Interviewer: The target is a putative secreted protein (Por secretion system target) from Maribacter: MRLYLILTTIFLCIYFNINAQQNKEERTQKITQTIKVFPNPATNVVNILGLHNSSNANIKVLDTYGNIVLKHSWQIKNNAINIPVSSLASGVYIIIIHSNKEQVQAKIFKK

The starting nanobody, numbered sequentially, is: DVQLQASGGGSVQAGGSLRLSCVASQNIYSLIFMGWYRQVPGSQRERVALIVGGMADYAGSVEGRFTISRDNAKNSIYLQMNNLKPEDSAVYYCRALLRGGYWGQGTQVTVSS

Predicted starting complex, target first:
Amino acid sequence: MRLYLILTTIFLCIYFNINAQQNKEERTQKITQTIKVFPNPATNVVNILGLHNSSNANIKVLDTYGNIVLKHSWQIKNNAINIPVSSLASGVYIIIIHSNKEQVQAKIFKK
Amino acid sequence: DVQLQASGGGSVQAGGSLRLSCVASQNIYSLIFMGWYRQVPGSQRERVALIVGGMADYAGSVEGRFTISRDNAKNSIYLQMNNLKPEDSAVYYCRALLRGGYWGQGTQVTVSS
Repeated sequence: MRLYLILTTIFLCIYFNINAQQNKEERTQKITQTIKVFPNPATNVVNILGLHNSSNANIKVLDTYGNIVLKHSWQIKNNAINIPVSSLASGVYIIIIHSNKEQVQAKIFKK
Repeated sequence: DVQLQASGGGSVQAGGSLRLSCVASQNIYSLIFMGWYRQVPGSQRERVALIVGGMADYAGSVEGRFTISRDNAKNSIYLQMNNLKPEDSAVYYCRALLRGGYWGQGTQVTVSS
């Protein structure tokens, strides 16, 4: 009887840990969602849709070497933001948006 | 300064494969932006592949042939290079932008016809 209780307890602990790990990975995947970025190529403004609303988000635009070329702290309202990019030279840029709800990344081409 | 050591280069015939590794001297868990770059003599370093959070980005000339990945537990990023071409011959560098960046030593890749 005691041996069966020990084995059953070990099995339940293993099972519970596996399920907890799986749920954690699934929630992480659900937090990450498809965003829509346009226009691309961009000239003046990049619109980003599909974001979670947040009272404060950090927006960074990086060149391909990782230098920050634009930086903003904005609210995300209506699941969207608009990023002025007219000051950027033509090229490839990476946008990183970090809030308490998510972190998303997108590639853009500035015309 | 974060020290980055690239390795895994070598000589291979066209159509072959190589896997490059880059090991950091510090924990890379919090680093968002990392990548592989390459340089031929007389040219500037050019982007090959970036990994930014969970997003991978590739130069057009390597897309579909190269794959970037990271392993935070090993403080490493990797570049799997398949279907290599002579044009891929270069010194390959890895970079993780913490502050200011550092290029470190590269690893030579030579692809013969």

Designer: All structures and binding effects here are computed rather than measured, and may be mistaken.

Interviewer: Tell me plainly whether Phe33Leu/Gly53Leu/Gly54Ser in the binder helps or harms binding.

Designer: It is predicted to harm it badly. In the starting binder, Phe33 in CDR1 rests against target Leu62, Thr64, Tyr65 and Gly66. In CDR2, Gly53 grazes target Gln103 and Gln105, and Gly54 makes a backbone hydrogen bond to that same Gln105. The mutant cannot be placed reliably, so its contacts are unknown. The start remains the reference, the design to build on and compare with.

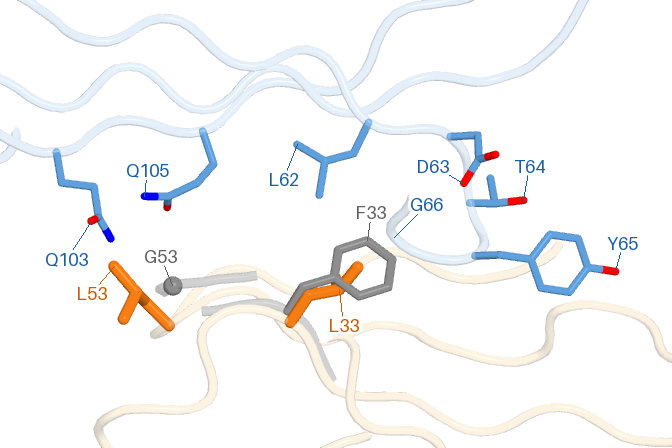
Phe33Leu and Gly53Leu are overlaid on the reference pose near target Leu62 to Gly66, Gln103 and Gln105, with old side chains gray, new ones orange and target residues blue. The close-ups each come from a single predicted structure, whose polar contacts are dashed; the text goes by what most predictions agree on, which may be fewer bonds.

Interviewer: Ile32Pro/Leu50Phe/Gly53Pro: good idea or bad idea for binding?

Designer: Bad idea; predicted binding drops. Binder Ile32 and Leu50 normally meet target Ile96 and Thr64, respectively, and no dependable arrangement emerges after the replacements. Proline restricts the backbone and might distort either loop, but the larger ring at position 50 could also contribute.

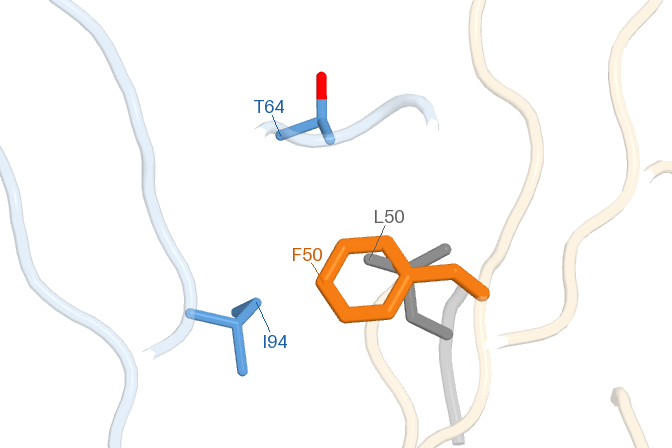
Leu50Phe is shown with target Thr64 and Ile94.

Interviewer: Does Gly54Ser/Met55Leu/Leu97Val do anything to binding at all?

Designer: Yes, it strengthens predicted binding, and this mutant becomes the reference. Binder Ser54 keeps the backbone hydrogen bond to target Gln105. Leu55, like the methionine, lies against target Gln105 and Ala106, but trades Ile94 for Lys107. In CDR3, Val97 still meets target Gly66, while binder Val52 loses touch with target Gln105. Serine and leucine are less flexible than their predecessors and may steady CDR2, though no single replacement can take the credit.

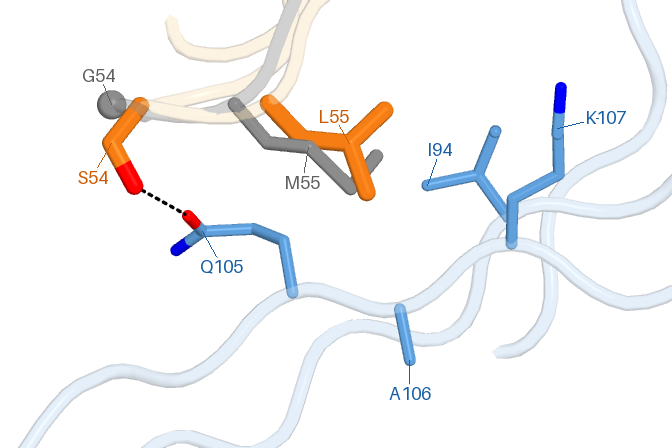
Met55Leu and Gly54Ser are shown with target Ile94, Gln105, Ala106 and Lys107.

Interviewer: Should Leu50Tyr/Gly53Gln/Asp57Pro be considered a gain-of-binding mutant?

Designer: No, it is predicted to lose much of its binding. Binder Asp57 in CDR2 forms a salt bridge with target Lys107, which proline cannot make. The other replacements add bulk beside target Thr64 and Gln105. Lost charge pairing and crowding are both plausible, but there is no trustworthy structure to distinguish them.

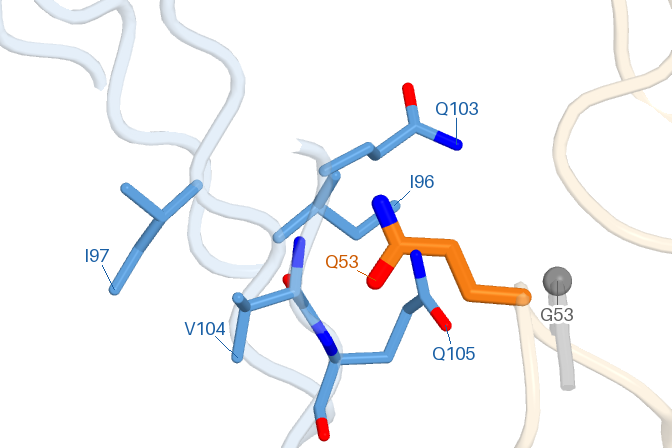
Gly53Gln is overlaid on the reference pose near target Ile96, Gln103 and Gln105.

Interviewer: Would the binder bind better or worse after Phe33Leu/Ser54Asp/Val97Leu?

Designer: Much worse, by prediction, and its placement becomes uncertain. Binder Phe33 and Val97 both contact the target loop at Gly66, so that patch is reshaped twice. Aspartate also brings a charge beside target Gln105, which could be costly if it is shielded from water without a partner.

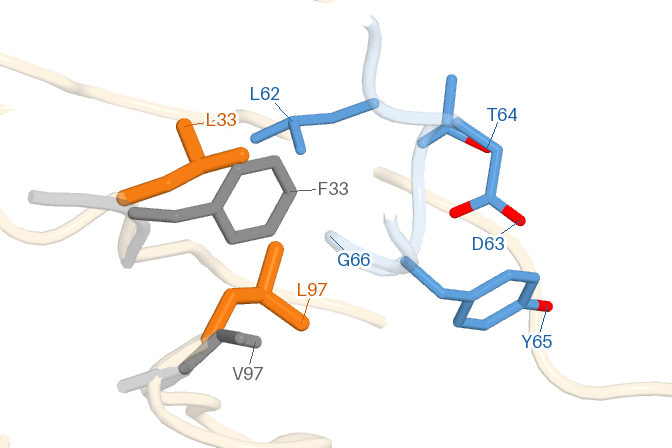
Phe33Leu and Val97Leu are overlaid on the reference pose beside target Leu62 to Gly66.

Interviewer: Does Val52Ile/Gly53Asp/Asp57Gly reduce the binder's affinity for the target?

Designer: Yes, computed affinity falls sharply. Binder Val52 sits on the target's hydrophobic strand residues Ile94 and Ile96. The mutant enlarges it, puts a charge next door and removes the carboxylate that pairs with target Lys107. Any of these might hurt, and the new contacts are unresolved.

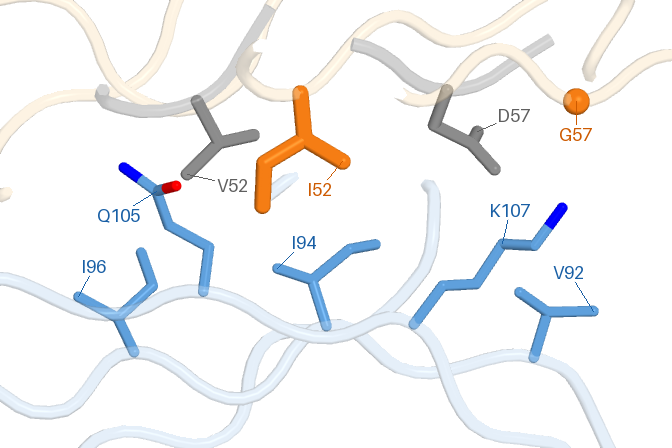
Val52Ile and Asp57Gly are shown with target Ile94, Ile96 and Lys107.

Interviewer: Does Phe33Leu/Leu55Phe/Val97Leu help or harm binding?

Designer: It harms predicted binding severely, leaving no convincing complex. Binder Leu55 lies along the target strand from Gln105 to Lys107, where a rigid ring may fit less easily. The replacements facing target Gly66 could matter just as much.

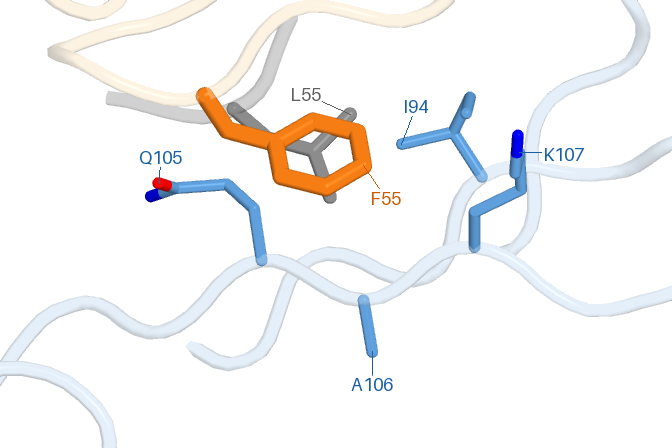
Leu55Phe is overlaid on the reference pose near target Ile94 and Gln105 to Lys107.

Interviewer: Is Phe33Leu/Val52Ile/Asp57Ala a good idea for binding?

Designer: A bad one; modelled binding drops steeply. Alanine cannot keep the salt bridge to target Lys107, and the other replacements alter side chains resting on the target's Tyr65 loop and its Ile94 and Ile96. I suspect the missing charge, but cannot tell where this mutant would sit.

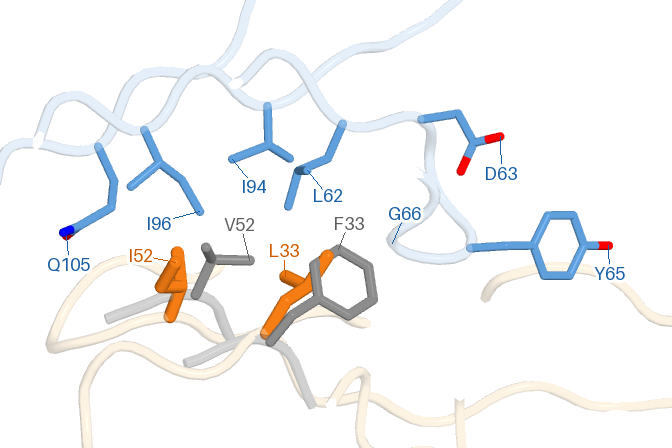
Phe33Leu and Val52Ile are overlaid on the reference pose near target Leu62, Tyr65, Ile94 and Ile96.

Interviewer: Does Phe33Leu/Leu55Tyr/Val97Phe have any effect on binding?

Designer: Yes, it is expected to weaken it greatly. The binder loses one ring and gains others where Leu55 meets the target strand around Ala106 and Val97 meets target Gly66. Those surfaces may suit smaller side chains, though without a reliable structure that is only an inference.

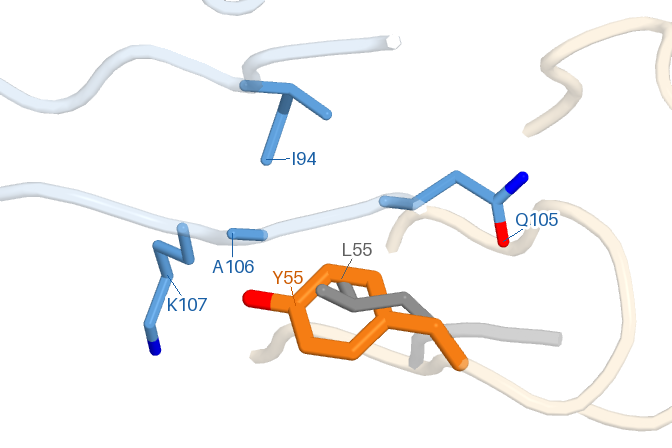
Leu55Tyr is overlaid on the reference pose near target Ile94 and Gln105 to Lys107.

Interviewer: Does Leu50Phe/Ser54Gln/Val97Trp count as a gain of binding?

Designer: No, it loses binding in the prediction. Binder Phe50 keeps target Thr64 and adds Ile94, Trp97 reaches beyond target Gly66 to Asn67 and Ile68, and binder Arg95 picks up target Tyr65. However, binder Gln54 only brushes target Gln105, without the backbone hydrogen bond. Binder Ile32, Phe33 and Val52 also lose target Ile96, Leu62 and Ile94, respectively. The larger side chains seem to gain contacts at the expense of existing ones.

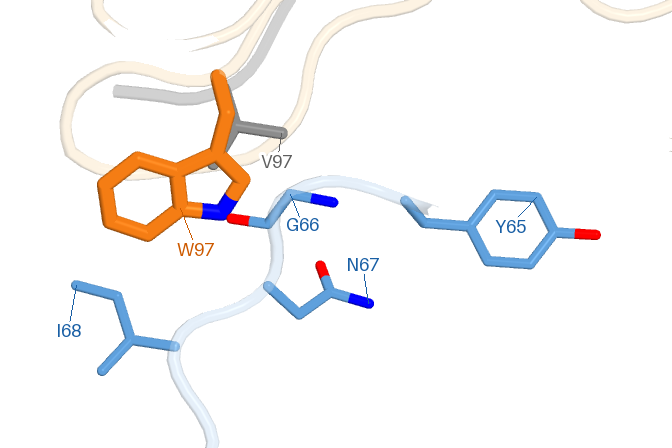
Val97Trp is shown with target Tyr65, Gly66, Asn67 and Ile68.

Interviewer: Would binding be better or worse with Phe33Leu/Leu55Phe/Asp57Ser?

Designer: Far worse, as computed, with no clear binding position. Binder Leu55 and Asp57 both touch target Lys107. Enlarging one and removing the other's charge may disrupt that site, although the effect cannot be separated from Phe33Leu.

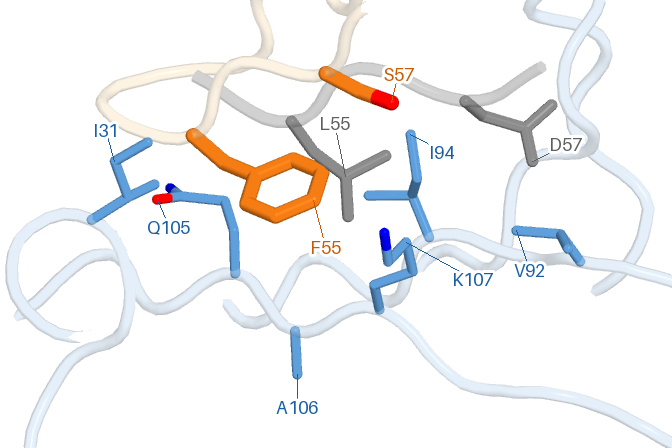
Leu55Phe and Asp57Ser are shown with target Val92, Ile94 and Gln105 to Lys107.

Interviewer: Does Phe33Leu/Gly53Leu/Ala56Ile reduce affinity?

Designer: No, predicted affinity increases, and this becomes the reference. Where glycine only skimmed target Gln105, binder Leu53 nestles against target Ile96, Gln103 and Gln105. Binder Leu33 keeps just light contact with the target loop, and Ile56 has no consistent partner on the target. Binder Arg47 gains target Val92, while binder Ile32 loses target Ile96.

Filling the space at position 53 is a plausible benefit, but context matters. The first mutant also has Leu33, Leu53 and Ser54, yet fares badly. This one differs from it only by Leu55, Ile56 and Val97, so something among those changes the result.

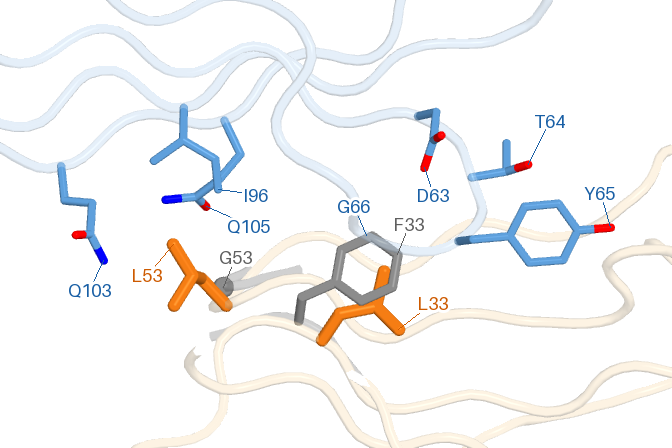
Phe33Leu and Gly53Leu are shown with target Thr64 to Gly66, Ile96, Gln103 and Gln105.

Interviewer: Plainly, does Leu53Lys/Leu55Gly/Tyr58Trp help or harm?

Designer: It does great harm to predicted binding. Lysine brings a charge to where binder Leu53 covers target Ile96, and glycine removes the side chain lying on target Gln105 and Ala106. Binder Tyr58 only grazes target Lys107. Lost hydrophobic packing is a reasonable guess, but the mutant's contacts cannot be established.

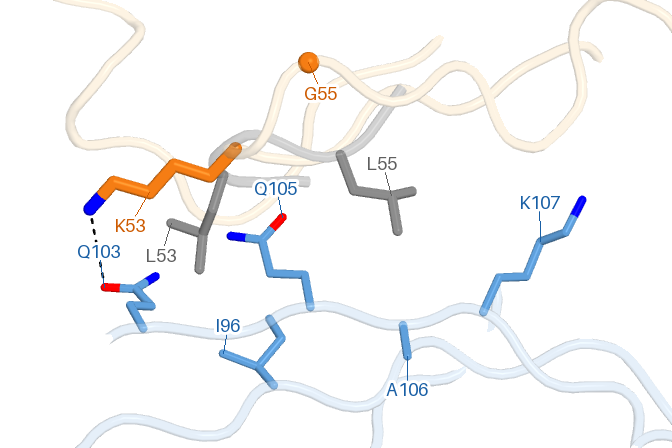
Leu53Lys and Leu55Gly are shown with target Ile96, Gln103 and Gln105 to Lys107.

Interviewer: Leu53Phe/Asp57Tyr/Tyr58Trp: good or bad for binding?

Designer: Bad; expected binding plunges, and no credible fit emerges. Phenylalanine keeps binder position 53 hydrophobic but presents a different shape to target Ile96, while tyrosine gives up the salt bridge to target Lys107. Together with tryptophan, they may also crowd CDR2.

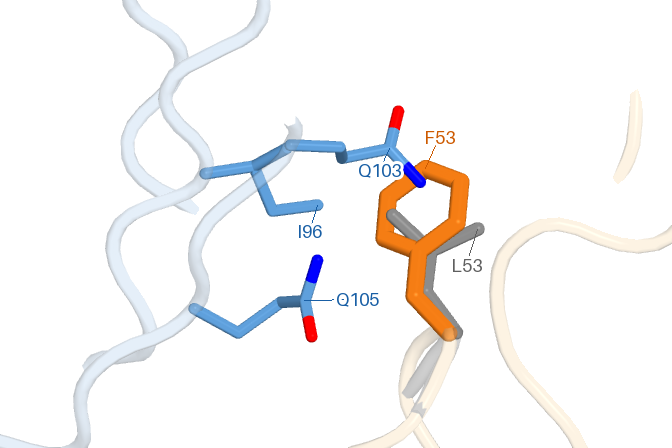
Leu53Phe is overlaid on the reference pose near target Ile96, Gln103 and Gln105.

Interviewer: Does Ser54Asp/Val97Leu/Gly100Ser change binding at all?

Designer: Yes, it greatly weakens modelled binding. In the reference, binder Ser54 hydrogen bonds to target Gln105 through both backbone and side chain. Binder Val97 only brushes target Tyr65 and Gly66, and binder Gly100 makes no lasting contact. Aspartate lacks serine's hydroxyl donor, which may matter, but the mutant's placement is too uncertain to exclude an effect from CDR3.

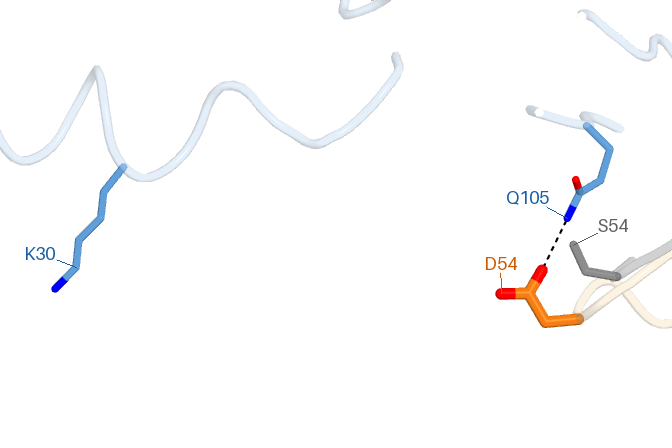
Ser54Asp is shown with target Lys30 and Gln105.

Interviewer: Is Leu33Pro/Leu50Phe/Leu53Trp a gain-of-binding mutant?

Designer: No, the prediction is a heavy loss. Rings replace the binder leucines facing target Thr64 and the patch around Ile96, while proline may bend CDR1. Overfilling is possible, though no dependable complex is available to show it.

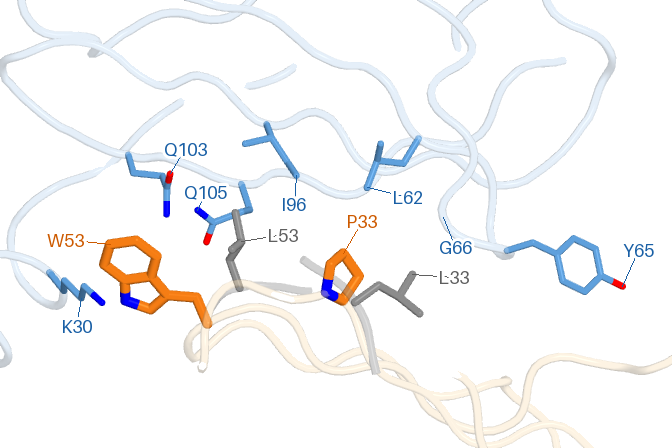
Leu53Trp and Leu33Pro are overlaid on the reference pose near target Tyr65, Gly66, Ile96, Gln103 and Gln105.

Interviewer: Would the binder do better or worse after Leu53Gly/Ser54Asp/Val97Leu?

Designer: Predicted binding is far worse, and the binder shifts. Its Gly53 and Asp54 retain only glancing contact, losing the packing on target Ile96 and the hydrogen bonds to target Gln105. Binder Leu97, Ile32, Tyr37 and Gln44 gain target Leu62, Ile96, Gly66 and Tyr65, respectively. But framework Tyr37 and Arg45 lose their hydrogen bonds to target Thr64 and Tyr65, and binder Arg47 leaves target Val92. Loop replacements can apparently unseat distant framework contacts.

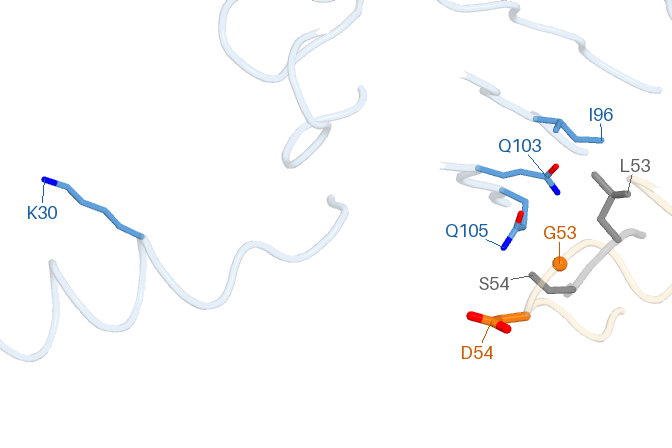
Leu53Gly and Ser54Asp are shown with target Lys30, Ile96, Gln103 and Gln105.

Interviewer: Which design comes out best overall?

Designer: The one carrying Phe33Leu/Gly53Leu/Gly54Ser/Met55Leu/Ala56Ile/Leu97Val. It is predicted to bind far better than the start, with moderate confidence in its interface. Its sequence is: DVQLQASGGGSVQAGGSLRLSCVASQNIYSLILMGWYRQVPGSQRERVALIVLSLIDYAGSVEGRFTISRDNAKNSIYLQMNNLKPEDSAVYYCRAVLRGGYWGQGTQVTVSS

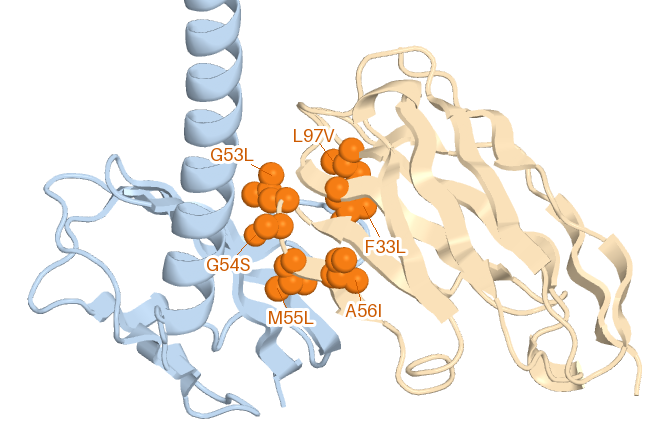
The final complex shows the target in pale blue and the binder in pale orange, with side chains that differ from the start as orange spheres.

Interviewer: What does this target want from a binder?

Designer: The predictions favor a CDR2 with medium-sized aliphatic side chains: Leu50 on target Thr64, Val52 on target Ile94, Leu53 across target Ile96, Gln103 and Gln105, and Leu55 along target Gln105 and Ala106. Alongside them, small, polar Ser54 hydrogen bonds to target Gln105, and acidic Asp57 pairs with target Lys107, although the binder's positive Arg47 also lies near that lysine.

The target loop is held mainly by the binder's framework. Tyr37 hydrogen bonds to the backbone of target Thr64 and, with binder Trp103, lies against target Tyr65. That target tyrosine also bonds to the backbone of binder Arg45 and, through its own backbone, to Arg95 in CDR3. Alternatives at these positions are untested.

The predictions disfavor mutants that remove binder Asp57, put rings at 50, 55 or 97, put charges or rings at 53, place aspartate or glutamine at 54, or add prolines to the contact loops. Since the replacements always come in groups, these are tendencies, and what the predictions favor is the combination.